A leucine at the end of a helix in dihydrofolate reductase lay at the heart of the target site, within a nonpolar patch bordered by charged side chains. All structures and outcomes described here were computed, not measured, and real binding may differ.

Target sequence: MKQISMISAVAENGVIGANNDMPWSVSTDLKFFRKTTTGKPVIMGRRTFESICTTLGKPLPNRKNIVITRDPNYAYDGVEVVSSLGDALTLANDIAENDDVDEIMIVGGGQIYKEAMPKASTLYITRIHAQPDGDTKFPEIHEDEWELVERTPFDRGEKDSADSSLEIYRRRL

Starting minibinder, 92 residues: SRAYRRIQFLLTEYGEDLTFPIADITAAVEKGLKDYPDIRKDVLAKVKEIEKKGPADSDDLTTLVEIASKQDEAAAMKLFDEIAKVVRAAAQ

A model of the two together, with the target as the first chain:
């Protein structure tokens, strides 16, 4: 199995979303997300996929999009649709092997992160230095299971609503 | 702001190095903000400033959505919807 990584922007209080949206805007995080996920299989829930499509008008470009939903009739041209995280990981691993890629990316939402946490070995966290209200949180990152191996402030874009830092975690052996 | 975050995401994925004709941006503002005349006036004033420098770039589009979002989030979302069509067309 290729390395399984999760990538998310997460506020200081754990919030990743509110009312199907993110309650912040940070331009440096978006560039990091694009750079880190491009060329790799990306796994997401239906809500996250539909939010991306609403904004972009299509799936994430230059990434193999895999969508998890229990709706057997859900389909989207150019996108793989599966009914479980297990099936998503199996498919993503096959794609990664065929493409000679060493990493599978989990890009949300909150339920998918919660379900994938026990299987992930790397977390790419953009820590948003704010305490927004929100109804969706990233799973707790237990210090006895995860080691913080990098923390680097992002340069704040002129129009960013908050300061942010890159935090990289590795699962402890 | 939802609209502001969405325009940043769109432009990061597709529009980073693109420019956009002022006529297309003006049309998007007129259509998206048809029900918000005071906000439309403020945004169009900024479009006229941008026009003096040439075609609009990604930072300019982000600024237009920001002006709307500081006044009314629903207006900003409608502006985003029309600007996003311009960005998607240019990115083809």
């Amino acid at each position: 199995m290729k390395q399984i990584s999760m990538i998310s922007a997460v506020a200081e209080n754990g919030v990743i979303g509110a009312n199907n949206d993110m309650p912040w805007s940070v331009s440096t995080d978006l560039k990091f997300f694009r750079k880190t996920t491009t060329g790799k299989p990306v796994i997401m829930g239906r809500r996250t996929f539909e939010s991306i499509c609403t904004t972009l008008g299509k799936p994430l470009p230059n990434r193999k999009n895999i969508v998890i939903t229990r709706d057997p009739n859900y389909a989207y041209d150019g996108v793989e649709v599966v009914s479980s995280l297990g099936d998503a990981l199996t498919l993503a691993n096959d794609i990664a092997e065929n493409d000679d890629v060493d990493e599978i990316m989990i890009v949300g939402g909150g339920q998918i992160y919660k379900e994938a946490m026990p299987k992930a070995s790397t977390l790419y966290i953009t820590r948003i230095h704010a305490q927004p209200d929100g109804d969706t949180k990233f799973p707790e990152i237990h210090e006895d299971e995860w080691e913080l191996v990098e923390r680097t402030p992002f340069d704040r874009g002129e129009k960013d609503s908050a300061d942010s830092s890159l935090e990289i975690y590795r699962r402890r052996l | 702001s939802r609209a502001y975050r969405r325009i940043q995401f769109l432009l990061t994925e597709y529009g980073e190095d693109l420019t956009f004709p002022i006529a297309d941006i003006t049309a998007a503002v007129e259509k998206g903000l048809k029900d918000y005349p005071d906000i439309r006036k403020d945004v169009l004033a900024k479009v006229k400033e941008i026009e003096k420098k040439g075609p609009a770039d990604s930072d300019d589009l982000t600024t237009l959505v920001e002006i709307a979002s500081k006044q009314d989030e629903a207006a900003a979302m409608k502006l985003f919807d029309e600007i996003a069509k311009v960005v998607r067309a240019a990115a083809q």

That leucine, target L56, met F9, L10, E13 and Y14 of the binder's first helix, along with R88 of its fifth. The binder's fourth helix faced target K159. Each design was built on, and compared with, the best sequence up to that point, termed the reference.

## Design 1: Y4M

When Y4M was introduced into the starting binder, predicted binding improved. In helix 1, tyrosine had contacted target S25 and K159 and hydrogen-bonded to the K159 backbone. Methionine kept only the packing against K159, but binder Q8 gained a hydrogen bond to target D160, and binder T62 reached K159. The flexible side chain may have let its neighbours settle against this target loop. Y4M was carried forward.

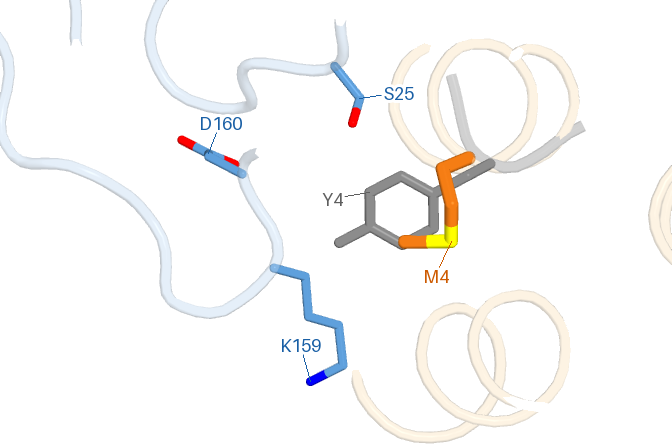
Y4M, with the old side chain in gray, the new one in orange, and target S25, K159 and D160 in blue. Here and below, any dashes link polar atoms that lie close in one sampled model; the discussion ignores those that don't recur across predictions.

## Design 2: E13M

With E13M, the computed affinity fell. Methionine preserved this helix 1 position's contacts with target R34 and L56 and added F33 and L60, but gave up the salt bridge to target R63. Binder Q8 also lost contact with target S27. Extra nonpolar packing apparently could not replace the charge pair.

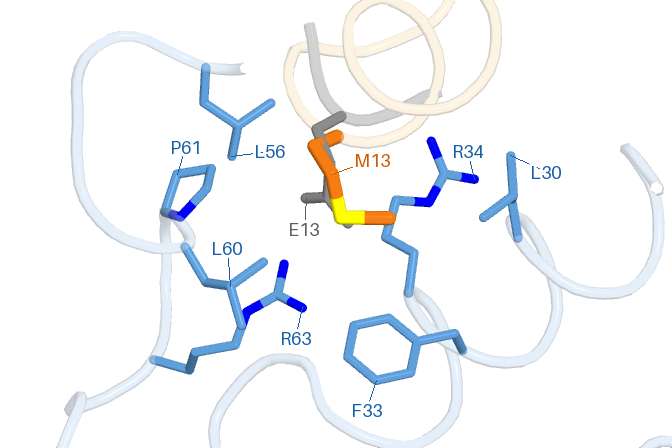
E13M among target F33, R34, L56, L60 and R63.

## Design 3: F9V

F9V was predicted to underperform the reference by a wide margin. Phenylalanine had extended from helix 1 into a pocket lined by target L30, I52, T55, L56 and L60. Valine reached only L30 and T55, probably leaving the pocket underfilled. Hydrogen bonds from binder Q8 to target D160 and from binder R88 to the target L56 backbone also disappeared.

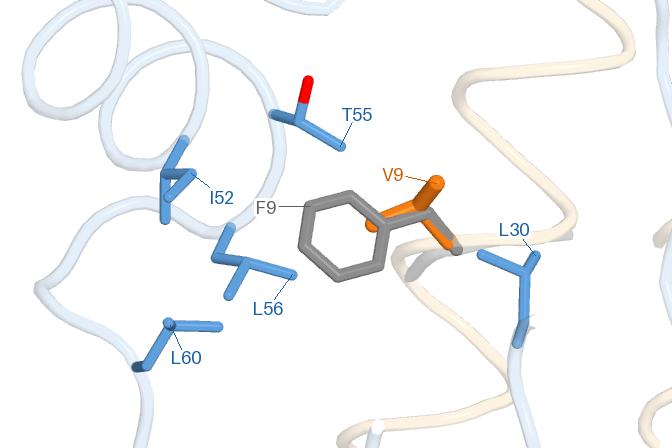
F9V with target L30, I52, T55, L56 and L60.

## Design 4: F9N

When F9N was introduced, modelled binding declined sharply. Like valine, asparagine lost target I52, L56 and L60, and it also placed a polar amide in largely nonpolar surroundings. A new salt bridge between binder E66 and target K159 came with losses elsewhere, including binder T63's hydrogen bond to that lysine.

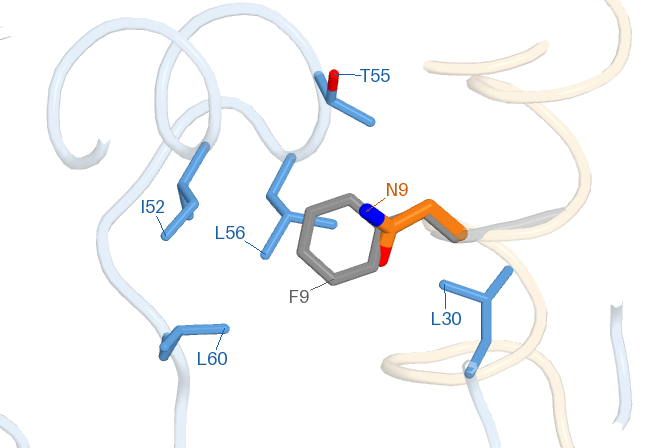
F9N beside target L30, I52, T55, L56 and L60.

## Design 5: R88V

With R88V, the predicted affinity dropped. From helix 5, arginine had hydrogen-bonded to the target backbone at T54, T55 and L56 and rested against L56 and G57. Such a helix end typically exposes carbonyls that suit a positively charged donor. Valine, short and nonpolar, only grazed target L56 and K58, and binder Y14 lost its hydrogen bond to the L56 backbone.

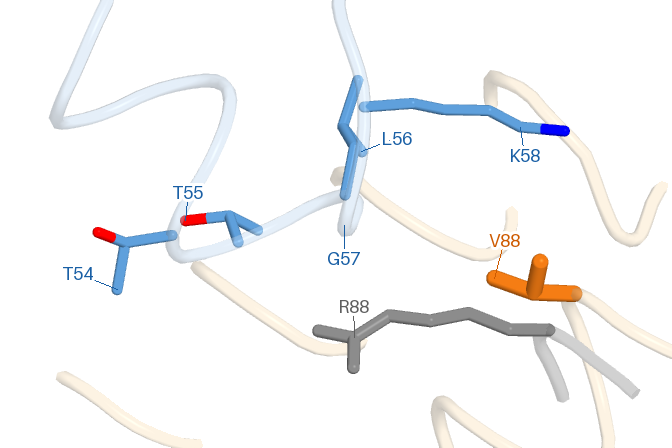
R88V with target T54, T55, L56, G57 and K58.

## Design 6: F9L

F9L fell short of the reference in predicted binding. Leucine contacted only target L30 and T55, although the penalty was smaller than for valine or asparagine. Its greater nonpolar bulk may have helped, as may a new hydrogen bond from binder R5 to the target V26 backbone. Filling the pocket seemed to require the reach of the aromatic ring.

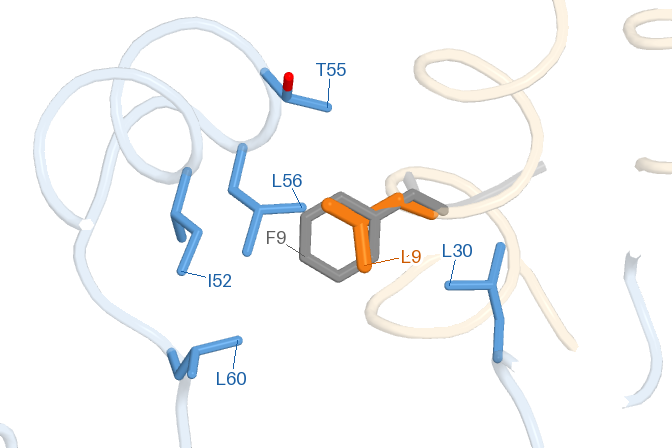
F9L alongside target L30, I52, T55, L56 and L60.

## Design 7: R5F

When R5F was introduced, predicted binding strengthened. In the reference, this helix 1 arginine lay against target M22 and S25. Phenylalanine kept both contacts and added target L30, which also touched binder F9, plausibly enlarging the buried nonpolar surface. Y4M/R5F became the reference.

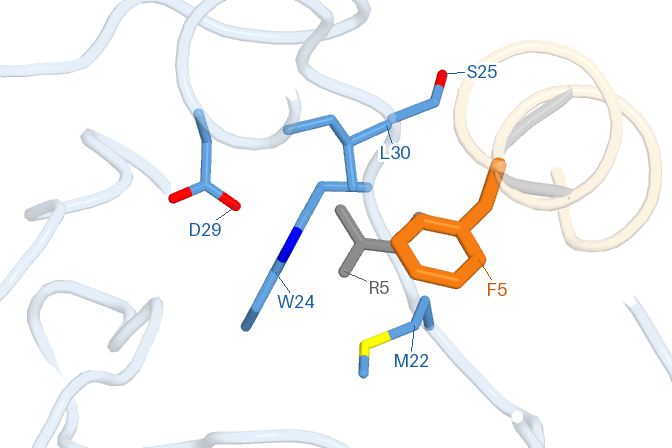
R5F near target M22, W24, S25 and L30.

## Design 8: R88L

With R88L, the computed affinity stayed about where it was. Leucine gave up arginine's backbone hydrogen bonds and merely brushed target L56 and G57. Binder Y14, however, moved its hydrogen bond from the target backbone at L56 to P59 and gained contact with target P61. This rearrangement, absent with valine, may have offset the loss. R88 was retained.

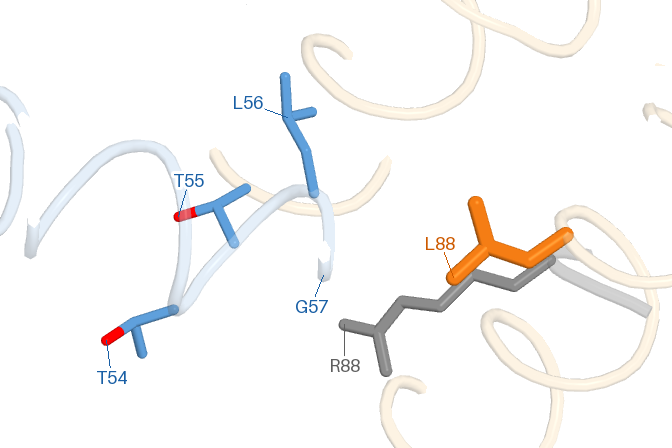
R88L beside target T54, T55, L56 and G57.

## Design 9: F5V

F5V was predicted to bind less well than the reference. Valine still met target M22 and S25 but no longer reached L30, supporting the inference that the L30 contact underlay the advantage of phenylalanine.

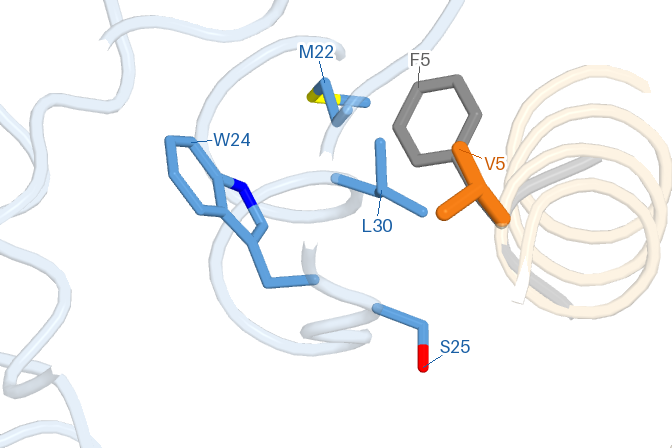
F5V with target M22, W24, S25 and L30.

## Design 10: L10I

When L10I was introduced, modelled binding held roughly steady. Leucine in helix 1 had touched target T55 and L56, whereas isoleucine touched only L56, and binder R88 lost its hydrogen bonds to the target backbone at T54 and L56. An aliphatic side chain of the same size appeared sufficient, but the mutation was not carried forward.

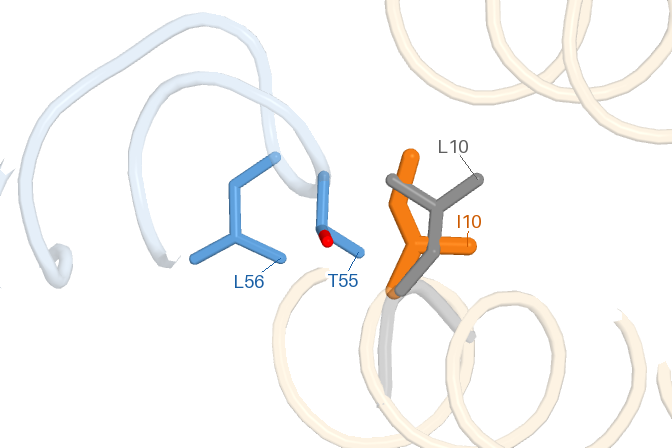
L10I next to target T55 and L56.

## Design 11: Q8R

With Q8R, the predicted affinity fell. Glutamine in helix 1 had rested on target S27 and hydrogen-bonded to D160. Arginine formed a salt bridge with D160 and hydrogen bonds to target S25, S27 and the K159 backbone. These richer contacts did not explain the decline, though desolvating and immobilizing a long, charged side chain can be costly.

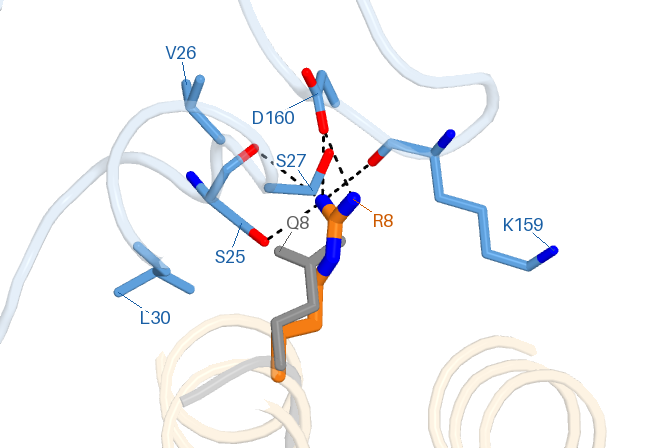
Q8R among target S25, S27, K159 and D160.

## Design 12: L10F

L10F underperformed the reference in computed binding. The ring met target T55 and L56 as leucine had, while binder R88 lost its packing against L56 and its hydrogen bonds to the target T54 and T55 backbone. Because R88 contacts had been lost without penalty in other designs, crowding by the larger side chain may have mattered more.

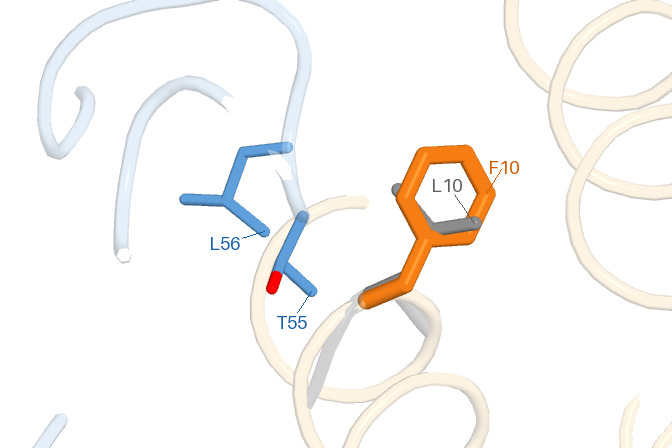
L10F with target T55 and L56.

## Design 13: M4N

When M4N was introduced, predicted binding declined. Asparagine lost methionine's contact with target K159 and scarcely reached S25, and the hydrogen bond between binder Q8 and target D160 disappeared. The short, polar side chain seemed unable to support the arrangement that had accompanied methionine.

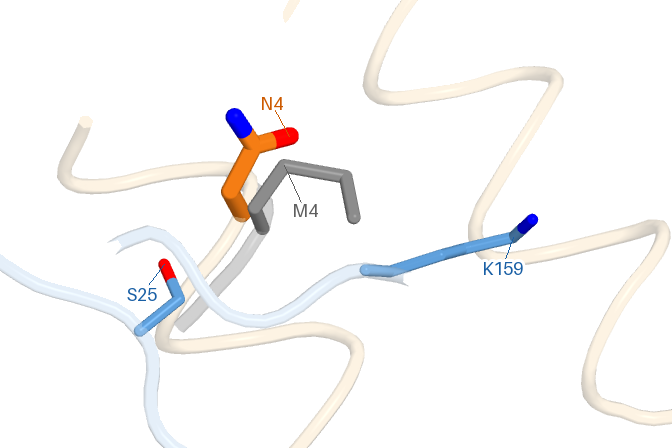
M4N near target S25 and K159.

## Design 14: F5Y

With F5Y, the modelled affinity was essentially unchanged. Tyrosine lost contact with target S25 but kept M22 and L30, suggesting that either aromatic ring could span these nonpolar residues. The reference kept F5.

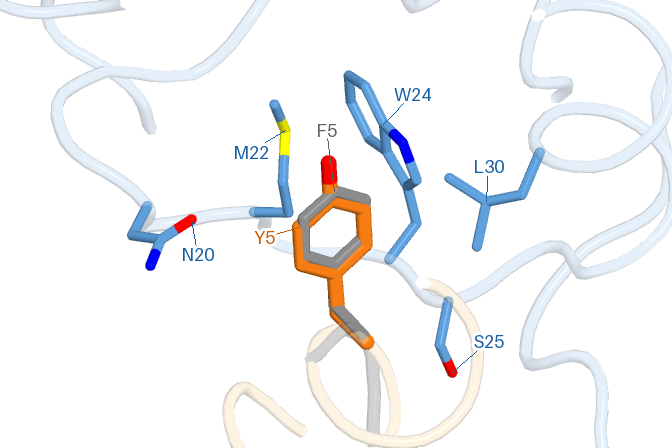
F5Y alongside target M22, W24, S25 and L30.

## Design 15: Y14L

Y14L was predicted to outperform the reference. Near the end of helix 1, leucine maintained tyrosine's packing against target L56 and K58 without its hydrogen bond to the L56 backbone. No new contact accounted for the gain, although a compact aliphatic group may have fitted there more easily. Y14L was added to the reference.

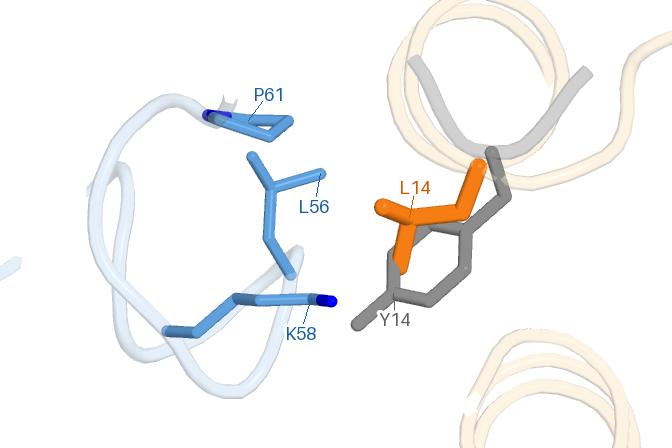
Y14L with target L56, K58 and P61.

## Design 16: E13D

When E13D was introduced, computed binding weakened. Aspartate kept the salt bridge to target R63 and the contacts with R34 and L56. Binder T12 lost its packing against target R34, while binder L14 gained contact with target P61. These shifts offered no clear explanation, but the shorter side chain may have paired with R63 in a poorer geometry. E13 was retained.

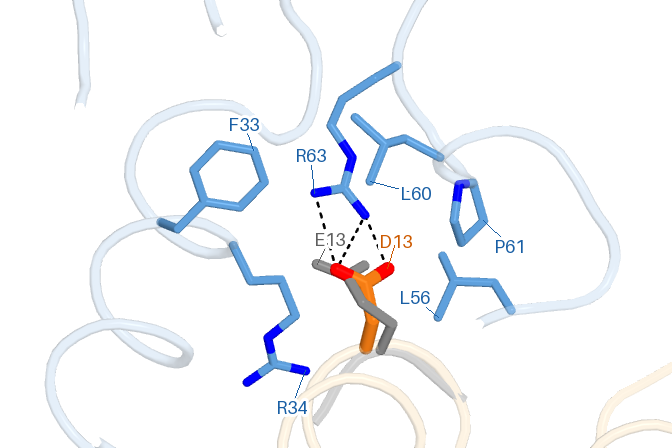
E13D among target R34, L56, P61 and R63.

## Preferences of the site

The best design overall was Y4M/R5F/Y14L, which was predicted to bind far better than the starting binder and had a confidently modelled interface.

Final sequence: SRAMFRIQFLLTELGEDLTFPIADITAAVEKGLKDYPDIRKDVLAKVKEIEKKGPADSDDLTTLVEIASKQDEAAAMKLFDEIAKVVRAAAQ

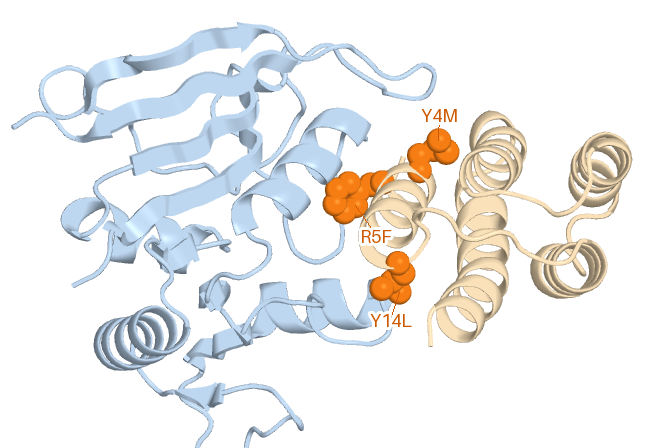
The final complex, with the target in pale blue, the binder in pale orange and the Y4M/R5F/Y14L side chains as orange spheres.

The predictions favored an interface carried mainly by binder helix 1. Its most sensitive tested position was F9, whose ring occupied the pocket formed by target L30, I52, T55, L56 and L60. Around it, they favored an aromatic residue at binder position 5 spanning target M22 and L30, leucine or isoleucine at 10 and leucine at 14 against target L56, and glutamate at 13 paired with target R63. Binder M4 and Q8 suited the target loop bearing K159 and D160, while binder position 88 accepted arginine or leucine.

The predictions disfavored smaller side chains at binder position 9 above all, and also valine at 5 or 88, asparagine at 4, arginine at 8, phenylalanine at 10, and methionine or aspartate at 13. Matching each side chain's size and charge to its surroundings was a better guide to predicted binding than simply adding contacts.